# Fitting a minibinder to a helix-turn-helix regulator

How does a small protein cover an oily patch that is interrupted by amides, histidines, carboxylates and exposed backbone? Nonpolar side chains have to fit closely, while any polar group they bury still needs a partner. That is the problem posed by this site on a helix-turn-helix transcriptional regulator from Paenibacillus, approached here with a 90-residue minibinder.

Target sequence, possibly a single domain of the protein: MPLIPTPILSLDYRTTKPIHSSFHTHFGYEVYMFHSGRCEYLLGQEQLQLVPGDIIIMNGMARHGPIPDRREAYVRTTMLFDPCEAEAWCKPLCDFDVLQPFRALRNKHLRLQDEQRAEAEELLFRLHRFYEVEGKVAQIRLRTALLDLFLFLYEQCESTFGTGQQDSSKPIVWAERIVEYVETHLHEDDLSLDDMEARLHASKYHLIKSFKQVTGLTIFEYVTRRRISQAKMLLLTFPDVTVTHIGLQAGFKDASHFSRTFKSLVGMTPNEYRRKAKI

Starting binder: MRRKFRFLLGISEEVAEEFFKSLERILKKGDLSRRKKNQILNTFRMFFGPLAEEIISEYSSSKADNISDEDLMKIYKELKEAAEEAFRRR

Backbone model:
Amino acid sequence: MPLIPTPILSLDYRTTKPIHSSFHTHFGYEVYMFHSGRCEYLLGQEQLQLVPGDIIIMNGMARHGPIPDRREAYVRTTMLFDPCEAEAWCKPLCDFDVLQPFRALRNKHLRLQDEQRAEAEELLFRLHRFYEVEGKVAQIRLRTALLDLFLFLYEQCESTFGTGQQDSSKPIVWAERIVEYVETHLHEDDLSLDDMEARLHASKYHLIKSFKQVTGLTIFEYVTRRRISQAKMLLLTFPDVTVTHIGLQAGFKDASHFSRTFKSLVGMTPNEYRRKAKI
Amino acid sequence: MRRKFRFLLGISEEVAEEFFKSLERILKKGDLSRRKKNQILNTFRMFFGPLAEEIISEYSSSKADNISDEDLMKIYKELKEAAEEAFRRR
């Protein structure tokens, strides 16, 4: 009988490796802990000065990432995991949504006191000890350490879920399904509320309401931001592809609409953006 | 139907060929910076979805992502062949 695979996609414990620039359009959730160095962190529209022991939890729906000062060694721990596998794994032990902090808060910065910081560091060390260690006992110890980490994060976030009222898991569930649909159809010019309605078996009104409740954005505001983010990457990667074709690949049907939208969200035209990045 | 090749499902063959030609010129020129290599790998993930990660993982023996120019070209060729095969089946 096959063992249930670990939901951990990657774990870099107290790493000093250079930062990989990657699109923050992944389906995994992330736990990040800053250990030492000098680093600012982009979290949505905020820019945070990190302090050793800071934790950031992320569900990948918004732009995020570190901006370290290269004059100092930048030490952090990052864990990326599959939320569907993690939920299935935790379900026999928990009768509540242990991943609620990631779903409800989206991207959350936690500044821990010394006692909680020490606990978080111990939990991450236990994950490190058992990550990629073979054997039934090691696999179970990895899973208990992971569950304990989720419970710890839940405790740190519980007071912020909803002042006096538990948030319904239905809106967050719908938002995640909408994100999954958007990410798989982002390149297509026929991405539509009608198709979402058919595939997700929910009315347009319900989809729009649920998504805005969770994310603060309309579905098409989210789609547009995602398409512009991909267009930025394509412009840098392909200097000899026309702006029109970049826009088509990013999911825009009309080059003038693409250019206007890009300028509105980015602050410069696609050609200006590509030209500046060459320098 | 499973959507393994977003790139081919979302745009015309002519536009896709322009991107492949551009990518081939970049890879053949070589002397790729680490930043450019990461941009190319992210493009593979965008264009080819889960297939890209499967093939990329075969060439990454560590999580350092310091794939050689030569390995990057091999990854590209494998992805292009898989995409062309999938497109013809449709």
């Amino acid at each position: 009988m096959p063992l249930i695979p670990t939901p951990i996609l990657s774990l870099d414990y107290r790493t000093t490796k250079p930062i990989h620039s990657s699109f923050h359009t992944h389906f995994g959730y992330e736990v990040y802990m800053f250990h030492s160095g000098r680093c600012e962190y982009l979290l949505g529209q905020e820019q945070l000065q990190l302090v050793p022991g800071d934790i950031i939890i992320m569900n990948g729906m918004a732009r995020h990432g570190p901006i370290p000062d290269r004059r100092e060694a930048y030490v952090r721990t990052t864990m990326l995991f599959d939320p569907c596998e993690a939920e299935a794994w935790c379900k026999p032990l928990c009768d509540f949504d242990v991943l609620q902090p990631f779903r409800a808060l989206r991207n959350k910065h936690l500044r821990l006191q010394d006692e909680q910081r020490a606990e978080a560091e111990e939990l991450l060390f236990r994950l490190h000890r058992f990550y990629e260690v073979e054997g039934k006992v090691a696999q179970i110890r990895l899973r208990t350490a992971l569950l304990d980490l989720f419970l710890f994060l839940y405790e740190q976030c519980e007071s912020t879920f909803g002042t006096g009222q538990q948030d319904s898991s239905k809106p967050i569930v719908w938002a995640e399904r909408i994100v999954e649909y958007v990410e798989t159809h982002l390149h297509e010019d026929d991405l539509s509320l009608d198709d979402m309605e058919a595939r997700l078996h929910a009315s347009k009104y319900h989809l729009i309401k649920s998504f805005k409740q969770v994310t603060g954005l309309t579905i098409f505001e989210y789609v547009t931001r995602r398409r512009i983010s991909q267009a930025k990457m394509l412009l840098l990667t392909f200097p000899d592809v026309t702006v029109t074709h970049i826009g088509l690949q990013a999911g825009f049907k009309d080059a003038s609409h693409f250019s206007r939208t890009f300028k509105s969200l980015v602050g410069m035209t696609p050609n200006e953006y590509r030209r500046k990045a060459k320098i | 139907m499973r959507r393994k090749f977003r790139f081919l499902l979302g745009i015309s063959e002519e536009v896709a060929e322009e991107f492949f030609k551009s990518l081939e010129r970049i890879l053949k020129k070589g002397d790729l910076s680490r930043r450019k290599k990461n941009q190319i790998l992210n493009t593979f993930r965008m264009f080819f979805g889960p297939l890209a990660e499967e093939i990329i993982s075969e060439y990454s023996s560590s999580k350092a992502d310091n794939i050689s120019d030569e390995d990057l070209m091999k990854i590209y060729k494998e992805l292009k062949e898989a995409a062309e095969e999938a497109f013809r089946r449709r």

All structures and binding effects described here come from prediction, not from laboratory measurement. Each trial makes one or more replacements in the parent sequence, meaning the best design up to that point, and is compared with it.

## Helix 3 of the binder

Problem: Trial 1 makes Q39H/M46A, both in helix 3. How does the pair fare?

Solution: It scores below the parent sequence and is dropped. Binder Q39 only grazes target L236 and T237, whereas M46 lies against target H187, Q230, M233 and L234. The variant cannot be placed reliably, so its contacts are unknown. Alanine probably leaves much of the methionine's space empty, but the histidine could also contribute.

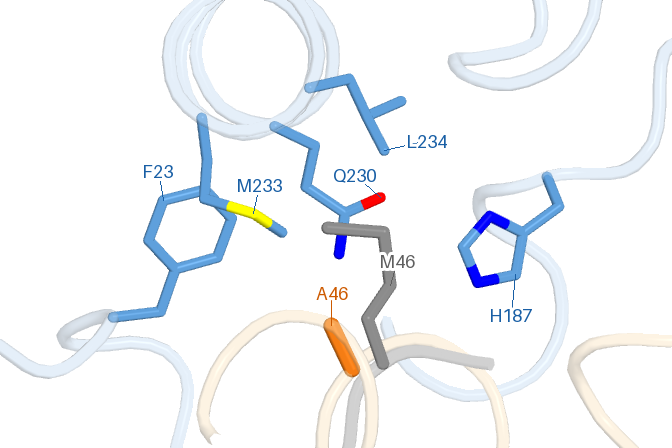
M46A overlaid on the parent pose near target H187, Q230, M233 and L234, with the old side chain gray, the new one orange and target residues blue. Here and below, any dashes link polar atoms that lie close in one sampled model; some don't hold up in repeat predictions, and the text doesn't count them.

Problem: Trial 2 exchanges one basic residue for another with K36R. What follows?

Solution: The variant scores about level with the parent sequence, which is retained. Binder K36 hydrogen-bonds to the backbone of target L236 and T237, and arginine keeps only the bond to L236. Either side chain can donate to a backbone carbonyl, which may explain the tolerance.

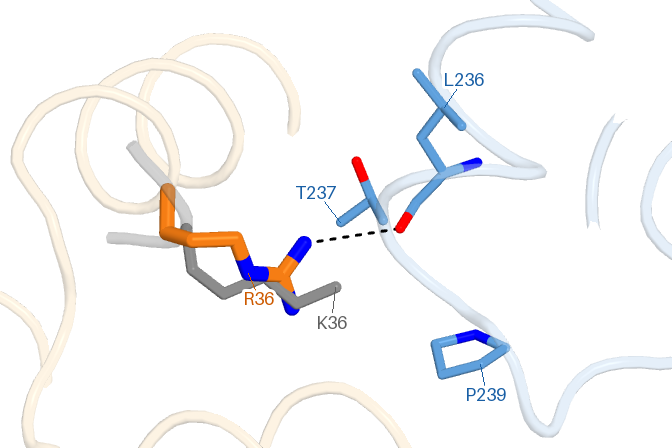
K36R beside target L236, T237 and P239.

Problem: Trial 3 replaces a ring with a branched chain, F47L. How does it compare?

Solution: It scores far above the parent sequence, and F47L is carried forward. Leucine touches the same target residues as phenylalanine: L234, F238 and Q249. The binder settles differently, however. Its R6 gains hydrogen bonds to target Q249 and the backbone of E183, and its I11 reaches target L248, while binder K36 loses its bond to T237 and M46 leaves H187. The smaller side chain may allow a better seating of the whole interface.

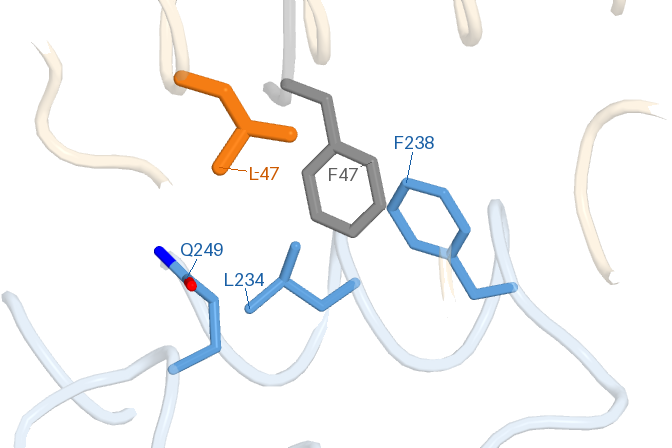
F47L among target L234, F238 and Q249.

## Helix 2 and the amino terminus

Problem: Trial 4 adds a hydroxyl in helix 2 through F19Y. What is the result?

Solution: This scores far below the parent sequence and is set aside. Binder F19 nestles among target F238, V241, H245, I246 and Q249. Tyrosine keeps most of these neighbours, but exchanges close contact with H245 for a hydrogen bond to its backbone. The binder moves: R6 gains a bond to the backbone of target T184, but I11 loses target L248, and E18 loses V241 and T242. The pocket seems to lack room for the hydroxyl, even with a partner available.

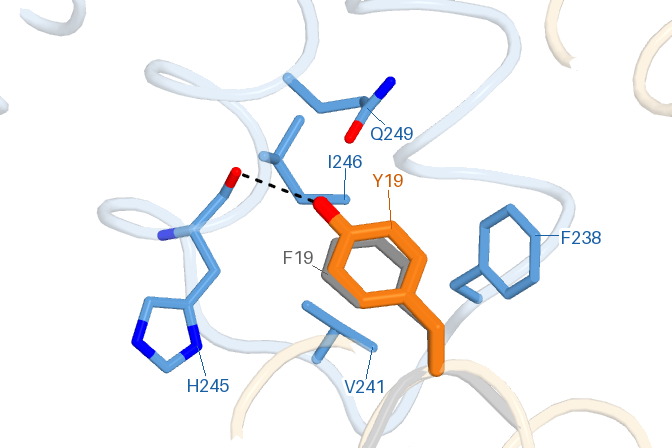
F19Y superimposed among target F238, V241, H245, I246 and Q249.

Problem: Trial 5 alters the binder's first residue, M1I. Does it matter?

Solution: The variant scores below the parent sequence, so M1 stays. Neither residue touches the target consistently. The binder's position changes and the backbone of its R6 loses a hydrogen bond to target Q249, but local contacts do not explain why.

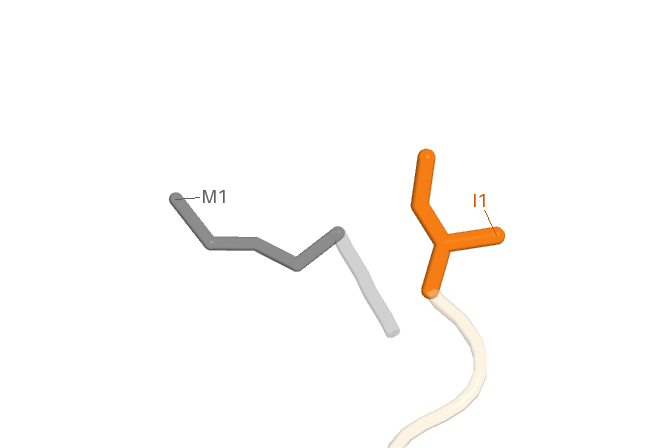
M1I in superposition, with no target residue near enough to draw.

Problem: Trial 6 puts two leucines into helix 2, E18L/S22L. Where does it land?

Solution: It scores far below the parent sequence and is discarded. Binder E18 rests against target V241 and H245, with hydrogen bonds to H245 and the backbone of T242. Binder S22 lies by target F238 and D240 and bonds to the D240 backbone. No dependable arrangement emerges for the variant. Leucine might crowd the target loop where serine fits, but the two replacements cannot be judged separately.

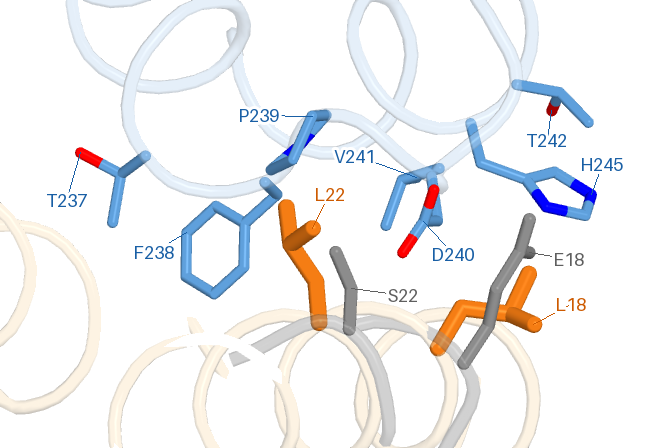
E18L/S22L overlaid on the parent pose along target F238, D240, V241, T242 and H245.

## Helices 1 and 3

Problem: Trial 7 combines F7W in helix 1 with Q39A in helix 3. What happens?

Solution: The pair scores far below the parent sequence, and neither replacement is kept. Binder F7 only brushes target Q249, while Q39 now leans on target L236 and bonds to its backbone. The variant's placement is too uncertain to read. Tryptophan may be too bulky, alanine too short to cover L236, or both.

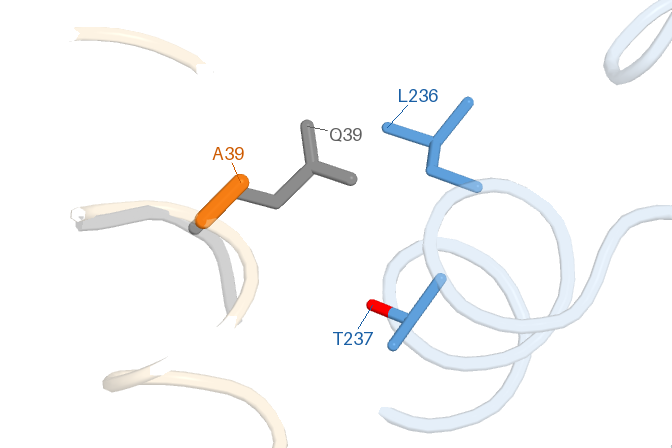
Q39A overlaid on the parent pose beside target L236 and T237.

## The surface around target F238

Problem: Trial 8 places neighbouring amides in helix 2, E18Q/F19N. How do they perform?

Solution: They score far below the parent sequence and are left behind. Binder Q18 still bonds to target H245 but loses V241 and T242. Binder N19 touches target F238 and bonds to Q249, yet gives up V241, H245 and I246. As the binder moves, V15 gains contact with target Q249, but R6 and L47 lose theirs, and I11 leaves L248. A small polar residue probably underfills the nonpolar pocket, though E18Q may share the cost.

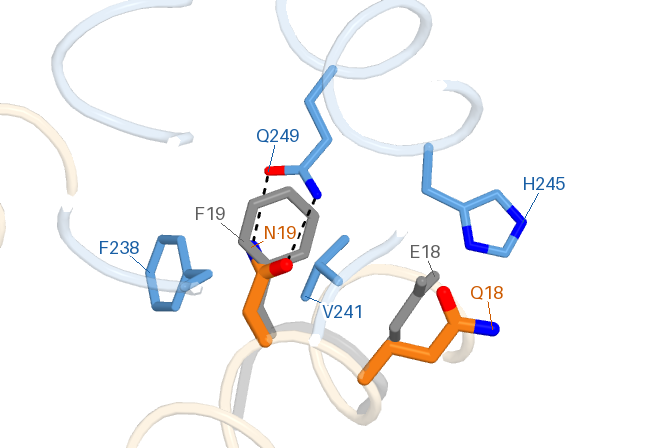
E18Q/F19N superimposed near target F238, V241, H245 and Q249.

Problem: Trial 9 tries a larger aromatic residue, F19W. What is the outcome?

Solution: Tryptophan scores far below the parent sequence, so F19 remains. The prediction finds no trustworthy binding arrangement. Taken with the tyrosine result, this suggests that the space between target F238, V241, H245, I246 and Q249 accepts little beyond a phenyl ring.

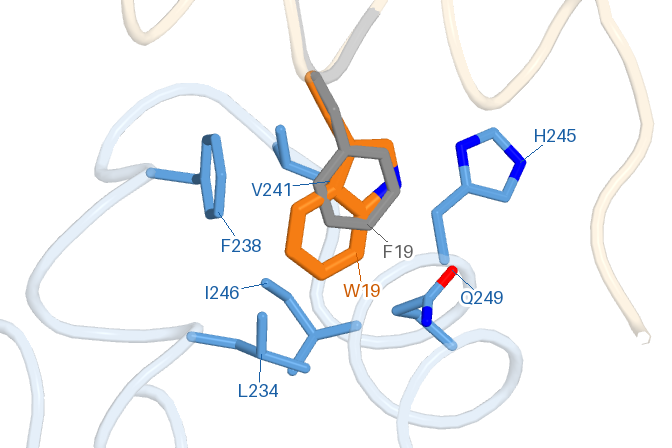
F19W overlaid on the parent pose among target F238, V241, H245, I246 and Q249.

Problem: Trial 10 pairs L23M in helix 2 with Q39L in helix 3. How does this compare?

Solution: The variant scores above the parent sequence, and both replacements are carried forward. Binder M23 touches target F238, as leucine did. Binder L39 stays against target L236 without glutamine's backbone hydrogen bond, and in the adjusted pose binder S22 loses target F238 and D240. Leucine against leucine is a natural nonpolar match, and flexible methionine may mould better to the F238 ring, but neither can be credited alone.

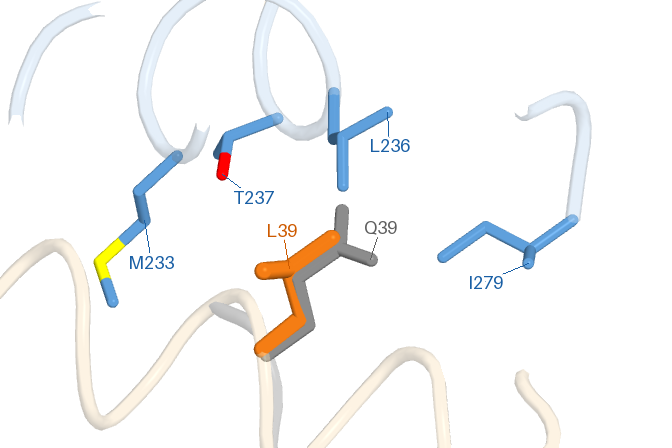
Q39L superimposed near target M233, L236, T237 and I279.

Problem: Trial 11 makes F19L/K36S, in helices 2 and 3. What does it yield?

Solution: It scores far below the parent sequence and is not adopted. Binder L19 keeps target F238, V241 and Q249 but misses H245 and I246. Binder K36 bonds to the backbone of target L236 and touches I279, whereas serine makes no lasting contact. The binder also slips, separating its R6 from target H187 and its I11 from L248. Both new side chains appear too short, although their separate costs are unknown.

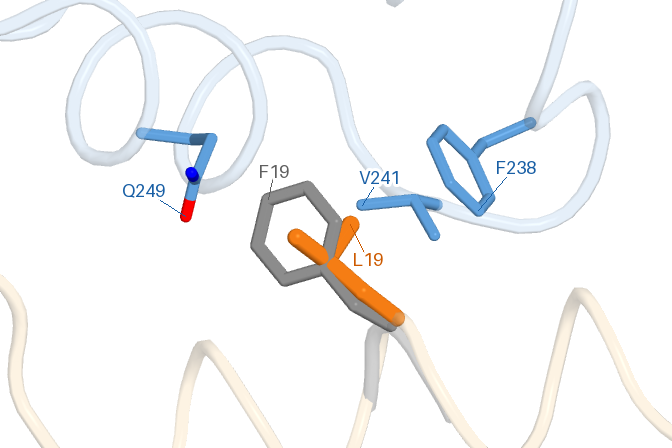
F19L superimposed among target F238, V241 and Q249.

Problem: Trial 12 introduces I26Y in helix 2. How does it fare?

Solution: It scores far below the parent sequence, and isoleucine stays. Binder I26 sits against target P239, while the variant cannot be positioned with any certainty. Tyrosine's long, rigid side chain may collide with this target loop.

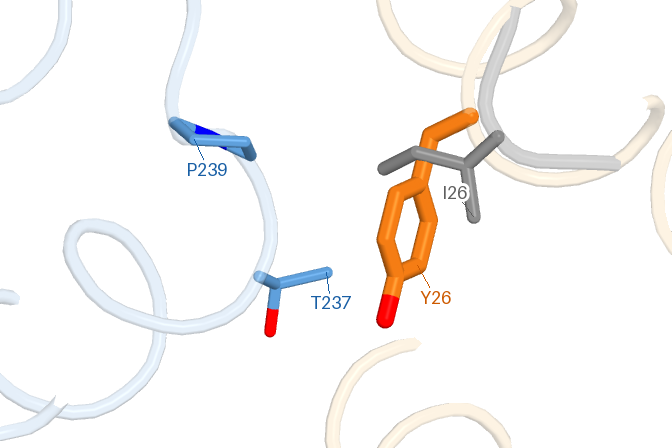
I26Y overlaid on the parent pose beside target T237 and P239.

## The binder's loops and adjoining helices

Problem: Trial 13 joins S12K, in the loop before helix 2, with E18I. What is their effect?

Solution: Together they score above the parent sequence and are carried forward. Binder S12 has no regular partner, but K12 lies along target H187 and Q249, forms a salt bridge with D189 and hydrogen-bonds to the L248 backbone. Its own backbone bonds to Q249. Binder I18 keeps contact with target V241 and H245 without glutamate's hydrogen bonds, so these are evidently dispensable here. With the binder repositioned, S22 regains target F238 and bonds to D240, while R6 leaves H187 and I11 leaves L248. Lysine's reach and charge offer a plausible explanation, as does isoleucine's nonpolar surface, but neither is tested alone.

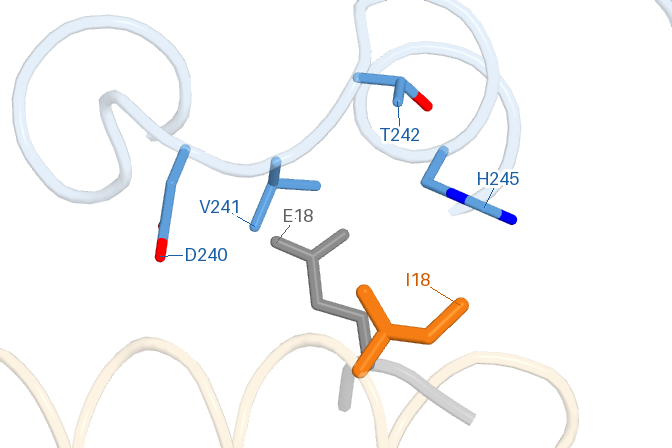
E18I near target D240, V241, T242 and H245.

Problem: Trial 14 combines the loop replacement D31E with M46F in helix 3. Where does it stand?

Solution: The pair scores below the parent sequence and is dropped. Binder position 31 stays clear of the target with either acid. Binder F46 touches target Q230, M233 and L234, just as methionine does, though the pose changes. A rigid ring may fit less comfortably, but the contacts do not settle the cause.

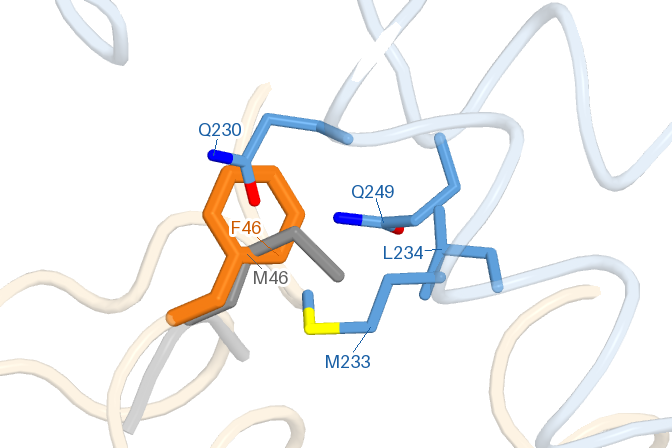
M46F superimposed near target Q230, M233, L234 and Q249.

## What the target asks of a binder

The best design comes from trial 13 and carries S12K/E18I/L23M/Q39L/F47L. It scores far above the starting binder, and its interface is predicted with confidence.

Final binder: MRRKFRFLLGIKEEVAEIFFKSMERILKKGDLSRRKKNLILNTFRMLFGPLAEEIISEYSSSKADNISDEDLMKIYKELKEAAEEAFRRR

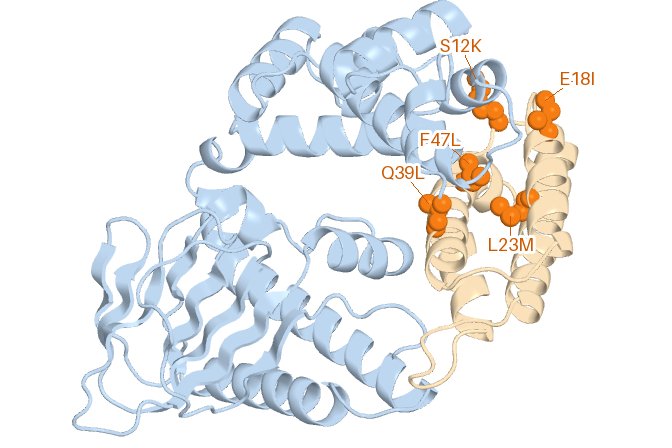
The final complex, with the target pale blue, the binder pale orange and side chains that differ from the start as orange spheres.

The predictions favor a closely sized nonpolar core around target F238. At binder position 19, phenylalanine is preferred to tyrosine and tryptophan, and to leucine and asparagine in the pairs tested. At position 47, leucine is strongly preferred to phenylalanine. In the best design, binder I18 covers target V241 and H245, M23 meets F238, L39 covers L236 and T237, and M46 lies across Q230, M233 and L234, though the evidence for these four comes from paired replacements.

Around that core, the favored design uses long basic side chains: binder K12 toward target D189, R25 toward D240, and K36 toward the backbone of L236 and T237, a position where arginine does about as well. Binder S22 and I26 remain compact beside the target's F238 to D240 loop.

The predictions argue against resizing position 19 or making it polar, against tyrosine at 26 and, less certainly, against leucine at 22 or very short side chains at 36, 39 and 46. An added hydrogen bond seems a poor trade when it disturbs the nonpolar fit.